# Binding the strands of a PqqD family protein

How do you cover a hydrophobic patch without stranding the polar groups around it? That is the problem posed by our target, the HPr-rel-A system PqqD family protein from Burkholderiales. The site lies mostly on strands, where aromatic and aliphatic side chains sit beside charges and backbone groups that need partners once water is displaced.

Here is the target: MQYAFNSSRFALRGWIGHGGVVYDDADSALYEVSESAFQLLSLLKDRVNHSPDQSGQTTAQTAAHLAGLLIGETPEDTDIALVSSVLDDLRTMGVVTCRSA

And here is our starting minibinder, 94 residues long: SSLAKPISLLKQLNDAIEAVENGEEMEIDIPIEELEEIIEDEELKNQVSSFAHTVNFIKEMQEKGKPIFNALTFLKKLRSLIKGLIDKLEEELQ

Co-folded model of the target and the binder:
């Protein structure tokens, strides 16, 4: 399962150490996100911005890879499960999309 | 007194909430850094700062002609946090 930020509809705003919000441009609405969700969305957004091929394609990421980036070391299965849970909530909102690996 | 800024902000929040309820533009000036200086509880400081930044973003969008549909939710939450701050500061004076 690979996850990507839905940048065509949503924008991320946040403040270091203060969490953030997701702006839904289609509904003109604002939603709070937890610190964990904000950090995951920031990682997904930065991956799009660092694509070297200039295709504009969103680089999909696995929950295991994102968990490792968040904690700065090899993640345990419990870390991956927690990250997967947050990503699945964001997917239900439409803020992230997912594809089979 | 350390109460002056939170009380002034509470009045501004009440006026902003009324304006939004009436379909009008809100006017508010949130001194985030000054509020952070008087809050000792880190959890409360983070919550106040987060919602204050969010309200400032809502104001920025309003000025760009893009009003946020659910702005009232965030204004009311910030008002609740400021009321709680005032209560804590009043206890410290005793």
């Amino acid at each position: 399962m690979q996850y990507a930020f839905n940048s065509s509809r949503f924008a991320l705003r946040g403040w270091i150490g203060h969490g953030g919000v997701v702006y839904d441009d289609a509904d003109s609405a604002l939603y709070e996100v937890s610190e964990s969700a904000f950090q995951l969305l920031s990682l997904l957004k930065d991956r799009v911005n660092h694509s070297p091929d200039q295709s504009g394609q969103t680089t999909a990421q696995t929950a295991a890879h994102l968990a490792g980036l968040l904690i700065g070391e090899t993640p345990e299965d419990t870390d991956i499960a927690l990250v997967s849970s947050v990503l699945d909530d964001l997917r239900t909102m439409g803020v992230v999309t997912c594809r089979s690996a | 007194s350390s109460l002056a800024k939170p009380i002034s902000l509470l009045k501004q929040l009440n006026d902003a909430i009324e304006a939004v309820e009436n379909g009008e533009e809100m006017e508010i000036d949130i001194p985030i850094e000054e509020l952070e200086e008087i809050i000792e509880d880190e959890e409360l400081k983070n919550q106040v700062s987060s919602f204050a930044h969010t309200v400032n973003f809502i104001k920025e969008m309003q000025e760009k002609g893009k009003p946020i549909f659910n702005a009232l939710t965030f204004l009311k939450k910030l008002r609740s946090l400021i009321k709680g701050l005032i209560d804590k500061l009043e206890e410290e004076l005793q």

All structures and binding effects here are computed predictions, not experimental findings. Each step edits the parent sequence, meaning the best design so far, and is judged against it. Edits carry forward only when they improve on it.

## The central strands and their edges

We begin with Phe74Leu, which is predicted to be very harmful. Phe74, on binder helix 4, rests against target Leu30 and Glu32. With leucine, no reliable complex emerges, suggesting that a smaller, branched group cannot replace the broad ring.

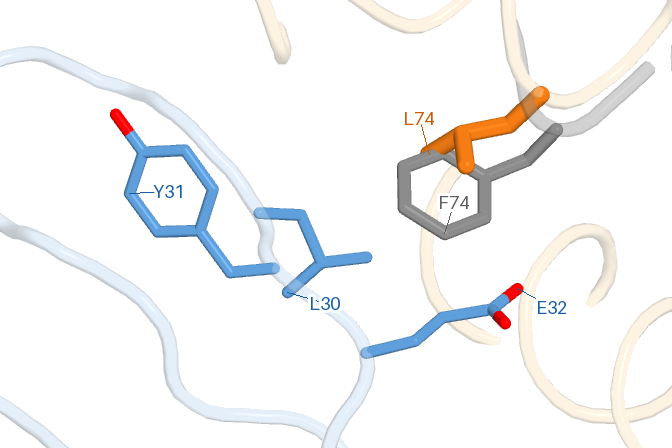
Phe74Leu beside target Leu30, Tyr31 and Glu32, with the old side chain gray, the new one orange and target residues blue. These views use one predicted model apiece and draw its polar contacts as dashes; the description keeps to bonds found in a majority of the models.

Next comes Phe51Tyr + Phe69Lys, and the predicted effect is positive. On helix 3, Tyr51 keeps the contact with target Glu32 and adds a hydrogen bond to it. In the binder's loop, Lys69 preserves the backbone pairing with target Ser28 and reaches Asp27, forming a salt bridge and a hydrogen bond to its backbone. Either edit could be responsible, and both enter the parent sequence.

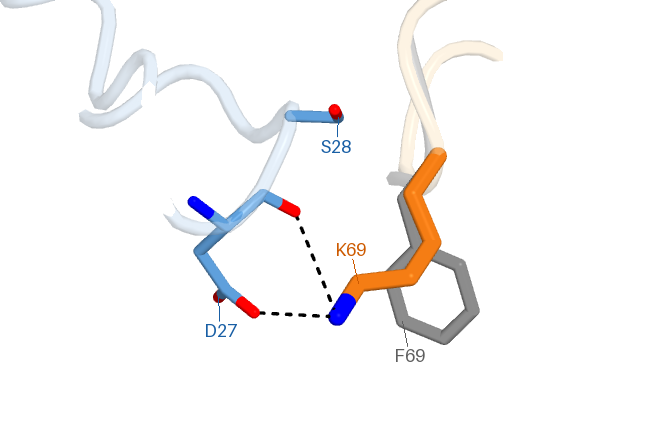
Phe69Lys with target Asp27 and Ser28.

Phe57Asp, on helix 3, is computed to be strongly unfavorable. The ring lies against target Arg13, Tyr23 and Leu30. Aspartate retains only Arg13, forming a salt bridge while binder Glu60 loses its own to that arginine. Apparently we give up hydrophobic cover merely to swap charge partners.

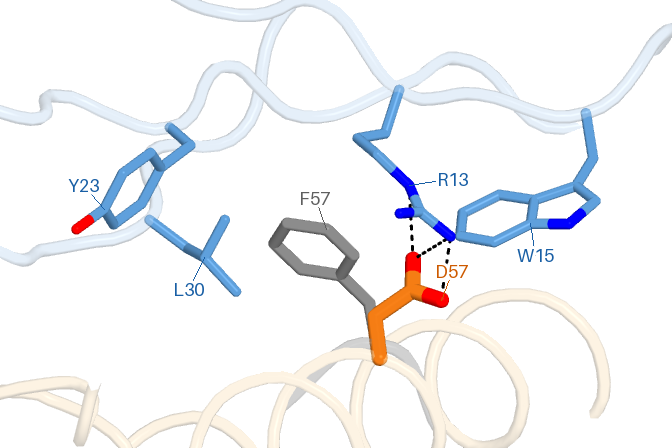
Phe57Asp among target Arg13, Trp15, Tyr23 and Leu30.

## The binder's loop and the Trp15 patch

For Asn70Tyr, the predicted effect is sharply negative. This loop asparagine touches target Ala29 and hydrogen-bonds to the backbone of Leu30. Tyrosine leaves the binder without a dependable placement, perhaps because its ring cannot fit where the short amide does.

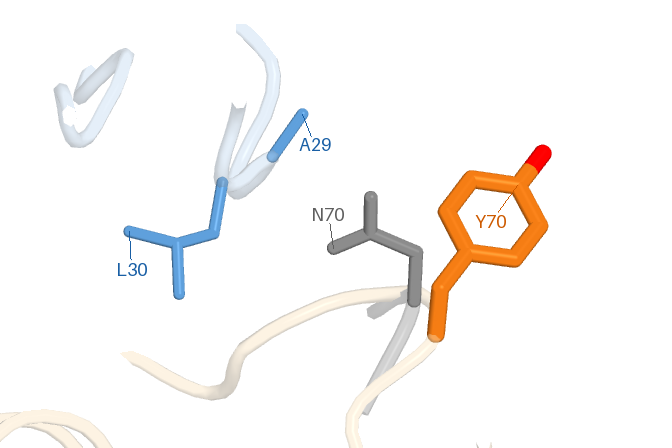
Asn70Tyr next to target Ala29 and Leu30.

What about Asn70Asp? It is predicted to be very harmful too. Despite its similar shape, aspartate only grazes target Ala29 and Leu30. Binder Glu60 also loses its bridge to target Arg13, and binder Ile68 leaves Ala29. Size alone cannot explain this; the amide's neutrality or its ability to donate a hydrogen bond probably matters.

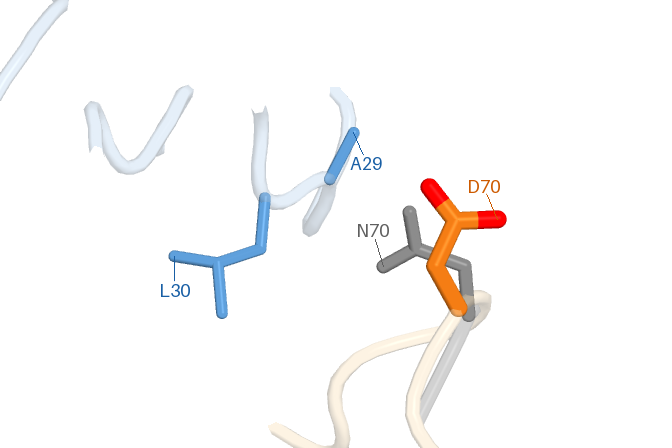
Asn70Asp with target Ala29 and Leu30.

His53Phe + Asn70Leu is computed to be highly unfavorable. His53, on helix 3, both contacts and hydrogen-bonds to target Trp15. The edits remove the polar groups behind that bond and the one to target Leu30, and no trustworthy pose remains. This step cannot divide the blame.

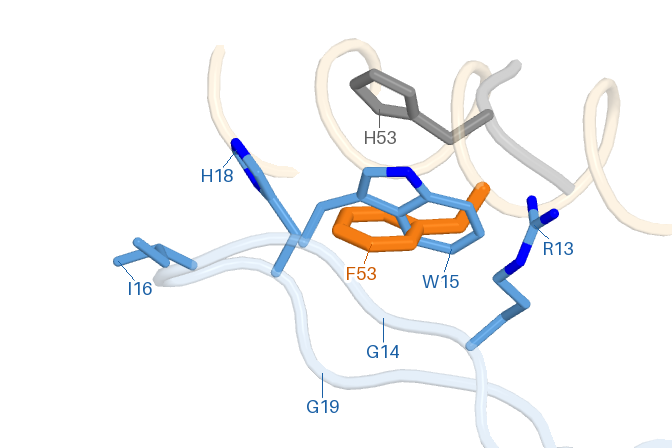
His53Phe, laid onto the earlier design's pose, with target Arg13, Trp15 and His18.

Now take Phe57Tyr, which is predicted to be helpful. The ring keeps target Arg13 and Leu30 and trades Tyr23 for Trp15 and Val21. No hydrogen bond appears for the hydroxyl, so better seating on the hydrophobic patch is the likelier reason. Tyr57 joins the parent sequence.

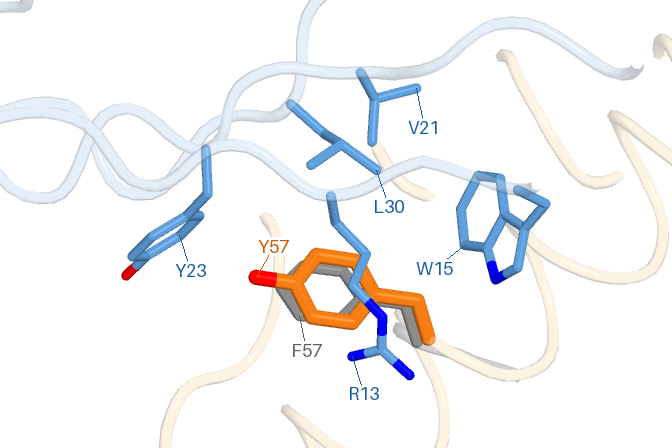
Phe57Tyr among target Arg13, Trp15, Val21, Tyr23 and Leu30.

His53Met has essentially no predicted effect. Methionine touches target Trp15 and His18 just as histidine now does, so a ring seems dispensable here. Elsewhere, binder Ile68 gains target Leu30, while binder Ser49 loses His18.

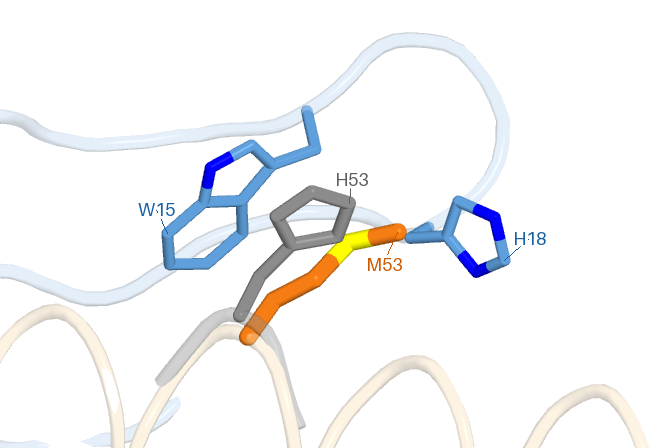
His53Met beside target Trp15 and His18.

With Pro67Gln + Asn70Val, both in the loop, the predicted effect is strongly negative. Pro67 hardly reaches target Ser28, whereas Asn70 holds the target backbone through a bond valine's side chain cannot make. The variant's placement is uncertain, and this step alone cannot separate the edits.

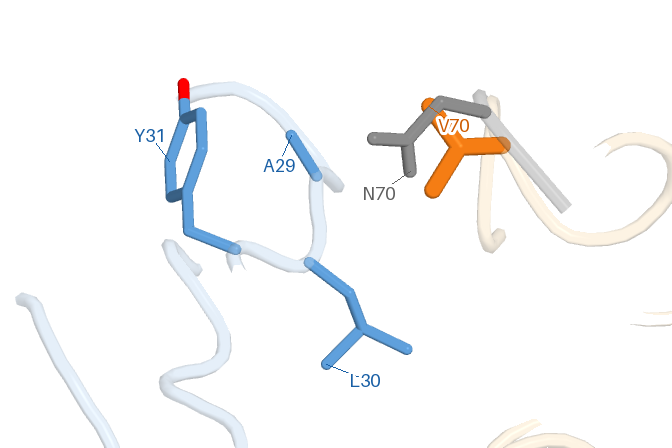
Asn70Val near target Ala29, Leu30 and Tyr31.

## The polar rim and the neighboring strands

Ser50Asp + Lys66His is predicted to be harmful. On helix 3, Ser50 hydrogen-bonds to the backbone of target His18; aspartate keeps contact but loses the bond, and binder Ser49 slips off His18. In the loop, Lys66 brushes target Tyr23 and Asp25, while histidine finds no steady partner. The lost bond is a plausible cause, though it is not isolated.

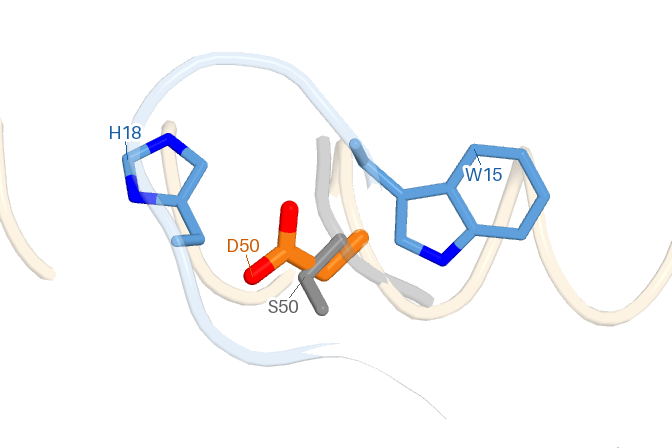
Ser50Asp with target Trp15 and His18.

Tyr51Arg is computed to be about neutral. A salt bridge to target Glu32 replaces tyrosine's hydrogen bond and packing, and binder His53 regains its bond to target Trp15. The carboxylate seems to accept either partner, and Tyr51 stays.

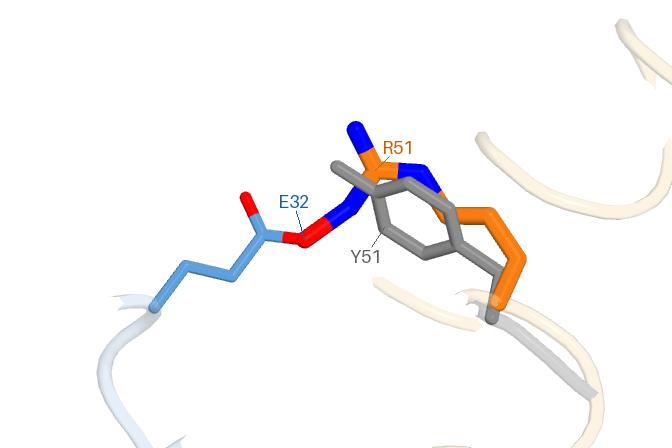
Tyr51Arg facing target Glu32.

His53Asn is predicted to be harmless, with no real gain. The smaller amide keeps target Trp15 but lets go of His18, suggesting that this particular His18 contact contributes little.

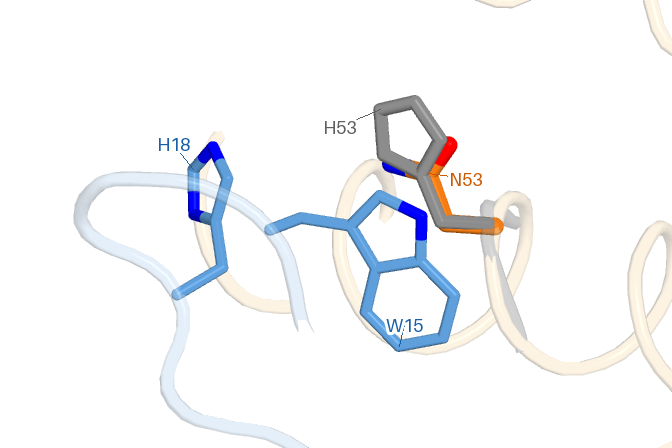
His53Asn beside target Trp15 and His18.

Asn70Val on its own is computed to be severely unfavorable. Without the amide that bonds to target Leu30, the binder again has no convincing pose. Valine is therefore sufficient for a large loss, even with Pro67 intact.

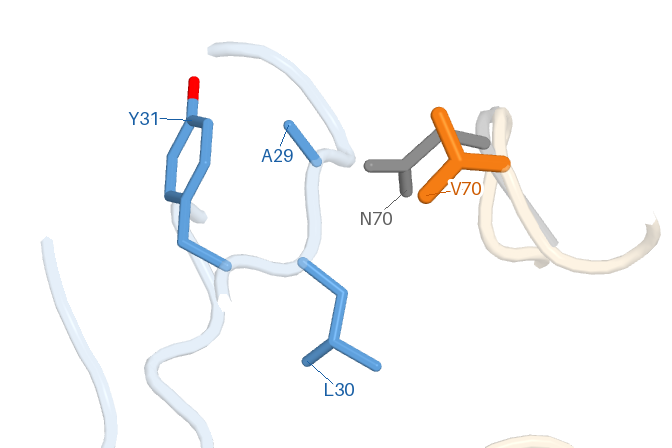
Asn70Val with target Ala29, Leu30 and Tyr31.

For His53Tyr + Ile68Gln, the predicted effect is large and negative. Tyr53 retains target Trp15 and His18, while loop residue 68 keeps target Tyr23 but loses Ala29. Its neighbors adjust: Lys66 engages target Tyr23 and bridges to Asp25, and Lys69 shifts its packing from target Ser28 to Ala29. I suspect the loop needs its hydrophobic isoleucine, but Tyr53 may share the blame.

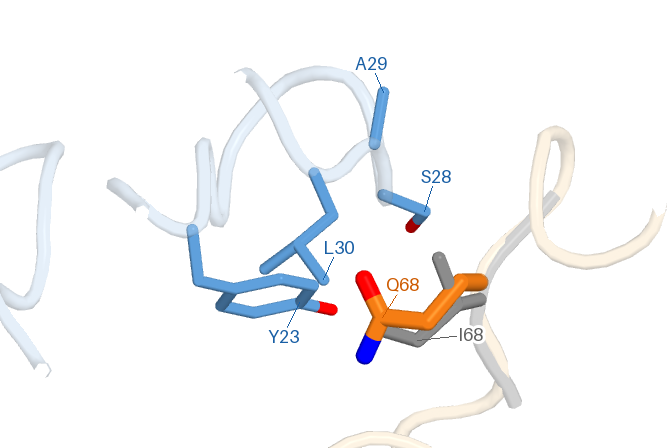
Ile68Gln among target Tyr23, Ser28, Ala29 and Leu30.

Over on helix 2, Glu36Thr leaves the prediction about unchanged. Glutamate only skims target His18 and threonine makes no lasting contact, so there is probably little at stake.

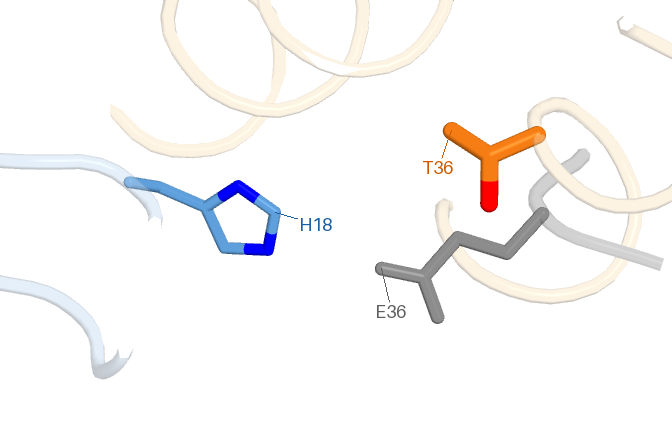
Glu36Thr and target His18.

## Across the hydrophobic face

Asn70Phe is predicted to be very harmful. Phenylalanine offers hydrophobic surface to target Ala29 but no side-chain partner for the Leu30 backbone, and the complex cannot be placed reliably. Loss of the amide is what all the replacements here share.

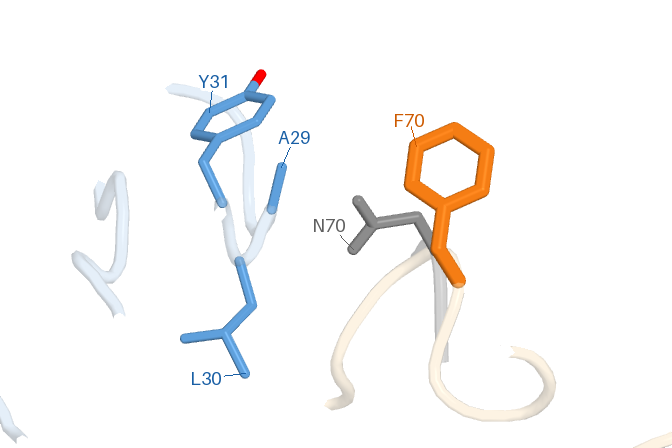
Asn70Phe near target Ala29, Leu30 and Tyr31.

His53Asn + Tyr57Ala is computed to be strongly unfavorable. Asn53 again keeps only target Trp15. Ala57 touches target Arg13 but gives up Trp15, Val21 and Leu30, although binder Ile68 picks up Leu30. Since His53Asn alone is predicted to be harmless, the missing tyrosine ring is the likely cause.

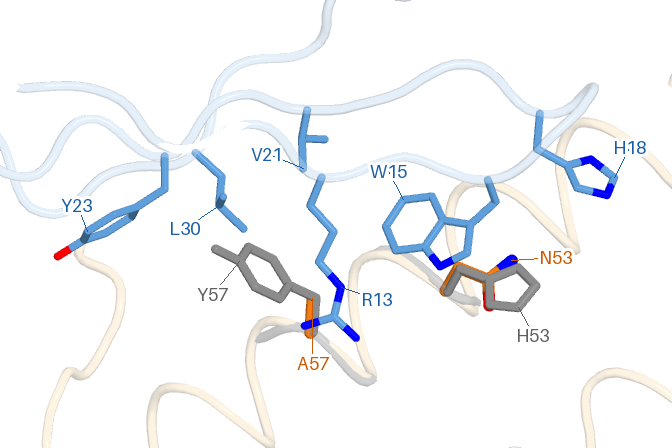
Tyr57Ala and His53Asn with target Arg13, Trp15, His18, Val21, Tyr23 and Leu30.

With Lys66Arg + Lys69Ile in the loop, the predicted effect is negative. Arg66 gains a salt bridge to target Asp25, and Ile69 keeps the backbone bond and packing with target Ser28 while adding Ala29. These contacts do not explain the loss.

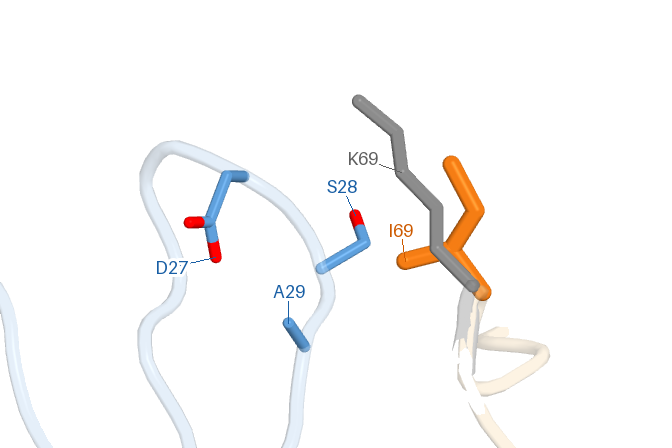
Lys69Ile beside target Asp27, Ser28 and Ala29.

Thr54Ile, on helix 3, is predicted to be helpful. Threonine scarcely reaches target Trp15, Val21 and Leu30, whereas isoleucine settles against Trp15, Val21 and Glu32, plausibly filling a largely nonpolar gap. Binder Asn46 and Ser50 gain hydrogen bonds to target His18, while Ser50's bond to its backbone and Ser49's contact with it disappear. We keep Ile54.

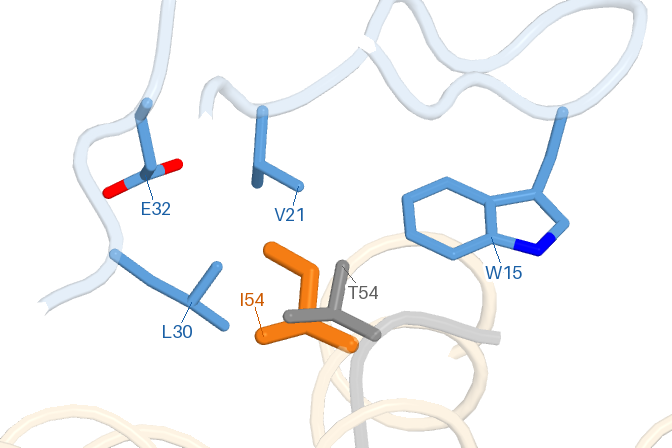
Thr54Ile among target Trp15, Val21, Leu30 and Glu32.

## The whole interface

The best design carries Phe51Tyr + Thr54Ile + Phe57Tyr + Phe69Lys. It is computed to be far more favorable than the start, with a confidently modelled interface.

Its sequence is: SSLAKPISLLKQLNDAIEAVENGEEMEIDIPIEELEEIIEDEELKNQVSSYAHIVNYIKEMQEKGKPIKNALTFLKKLRSLIKGLIDKLEEELQ

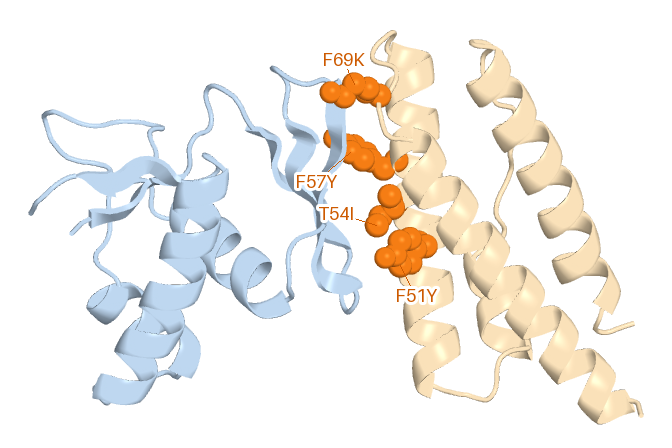
The final complex, with the target pale blue, the binder pale orange and side chains that differ from the start as orange spheres.

So what does this target want? The predictions favor hydrophobic cover over its Trp15, Val21 and Leu30, from an aromatic ring at binder position 57, preferably tyrosine, isoleucine at 54 and phenylalanine at 74. Binder Ile58, Met61 and Ile68 complete that surface over target Leu30, Tyr23 and Ala29.

They also favor specific polar partners. Binder Asn70 bonds to the target backbone at Leu30, with no tested substitute tolerated, and Lys69 pairs backbone to backbone with target Ser28. Tyrosine or arginine at 51 suits target Glu32, while binder Asn46 and Ser50 meet target His18. Position 53 is more forgiving, accepting histidine, methionine or asparagine.

On these predictions, avoid replacing Asn70 or removing the rings at 57 and 74, and be wary of a polar residue at 68 or an acid at 50. Do not count on a new salt bridge to repay lost hydrophobic packing.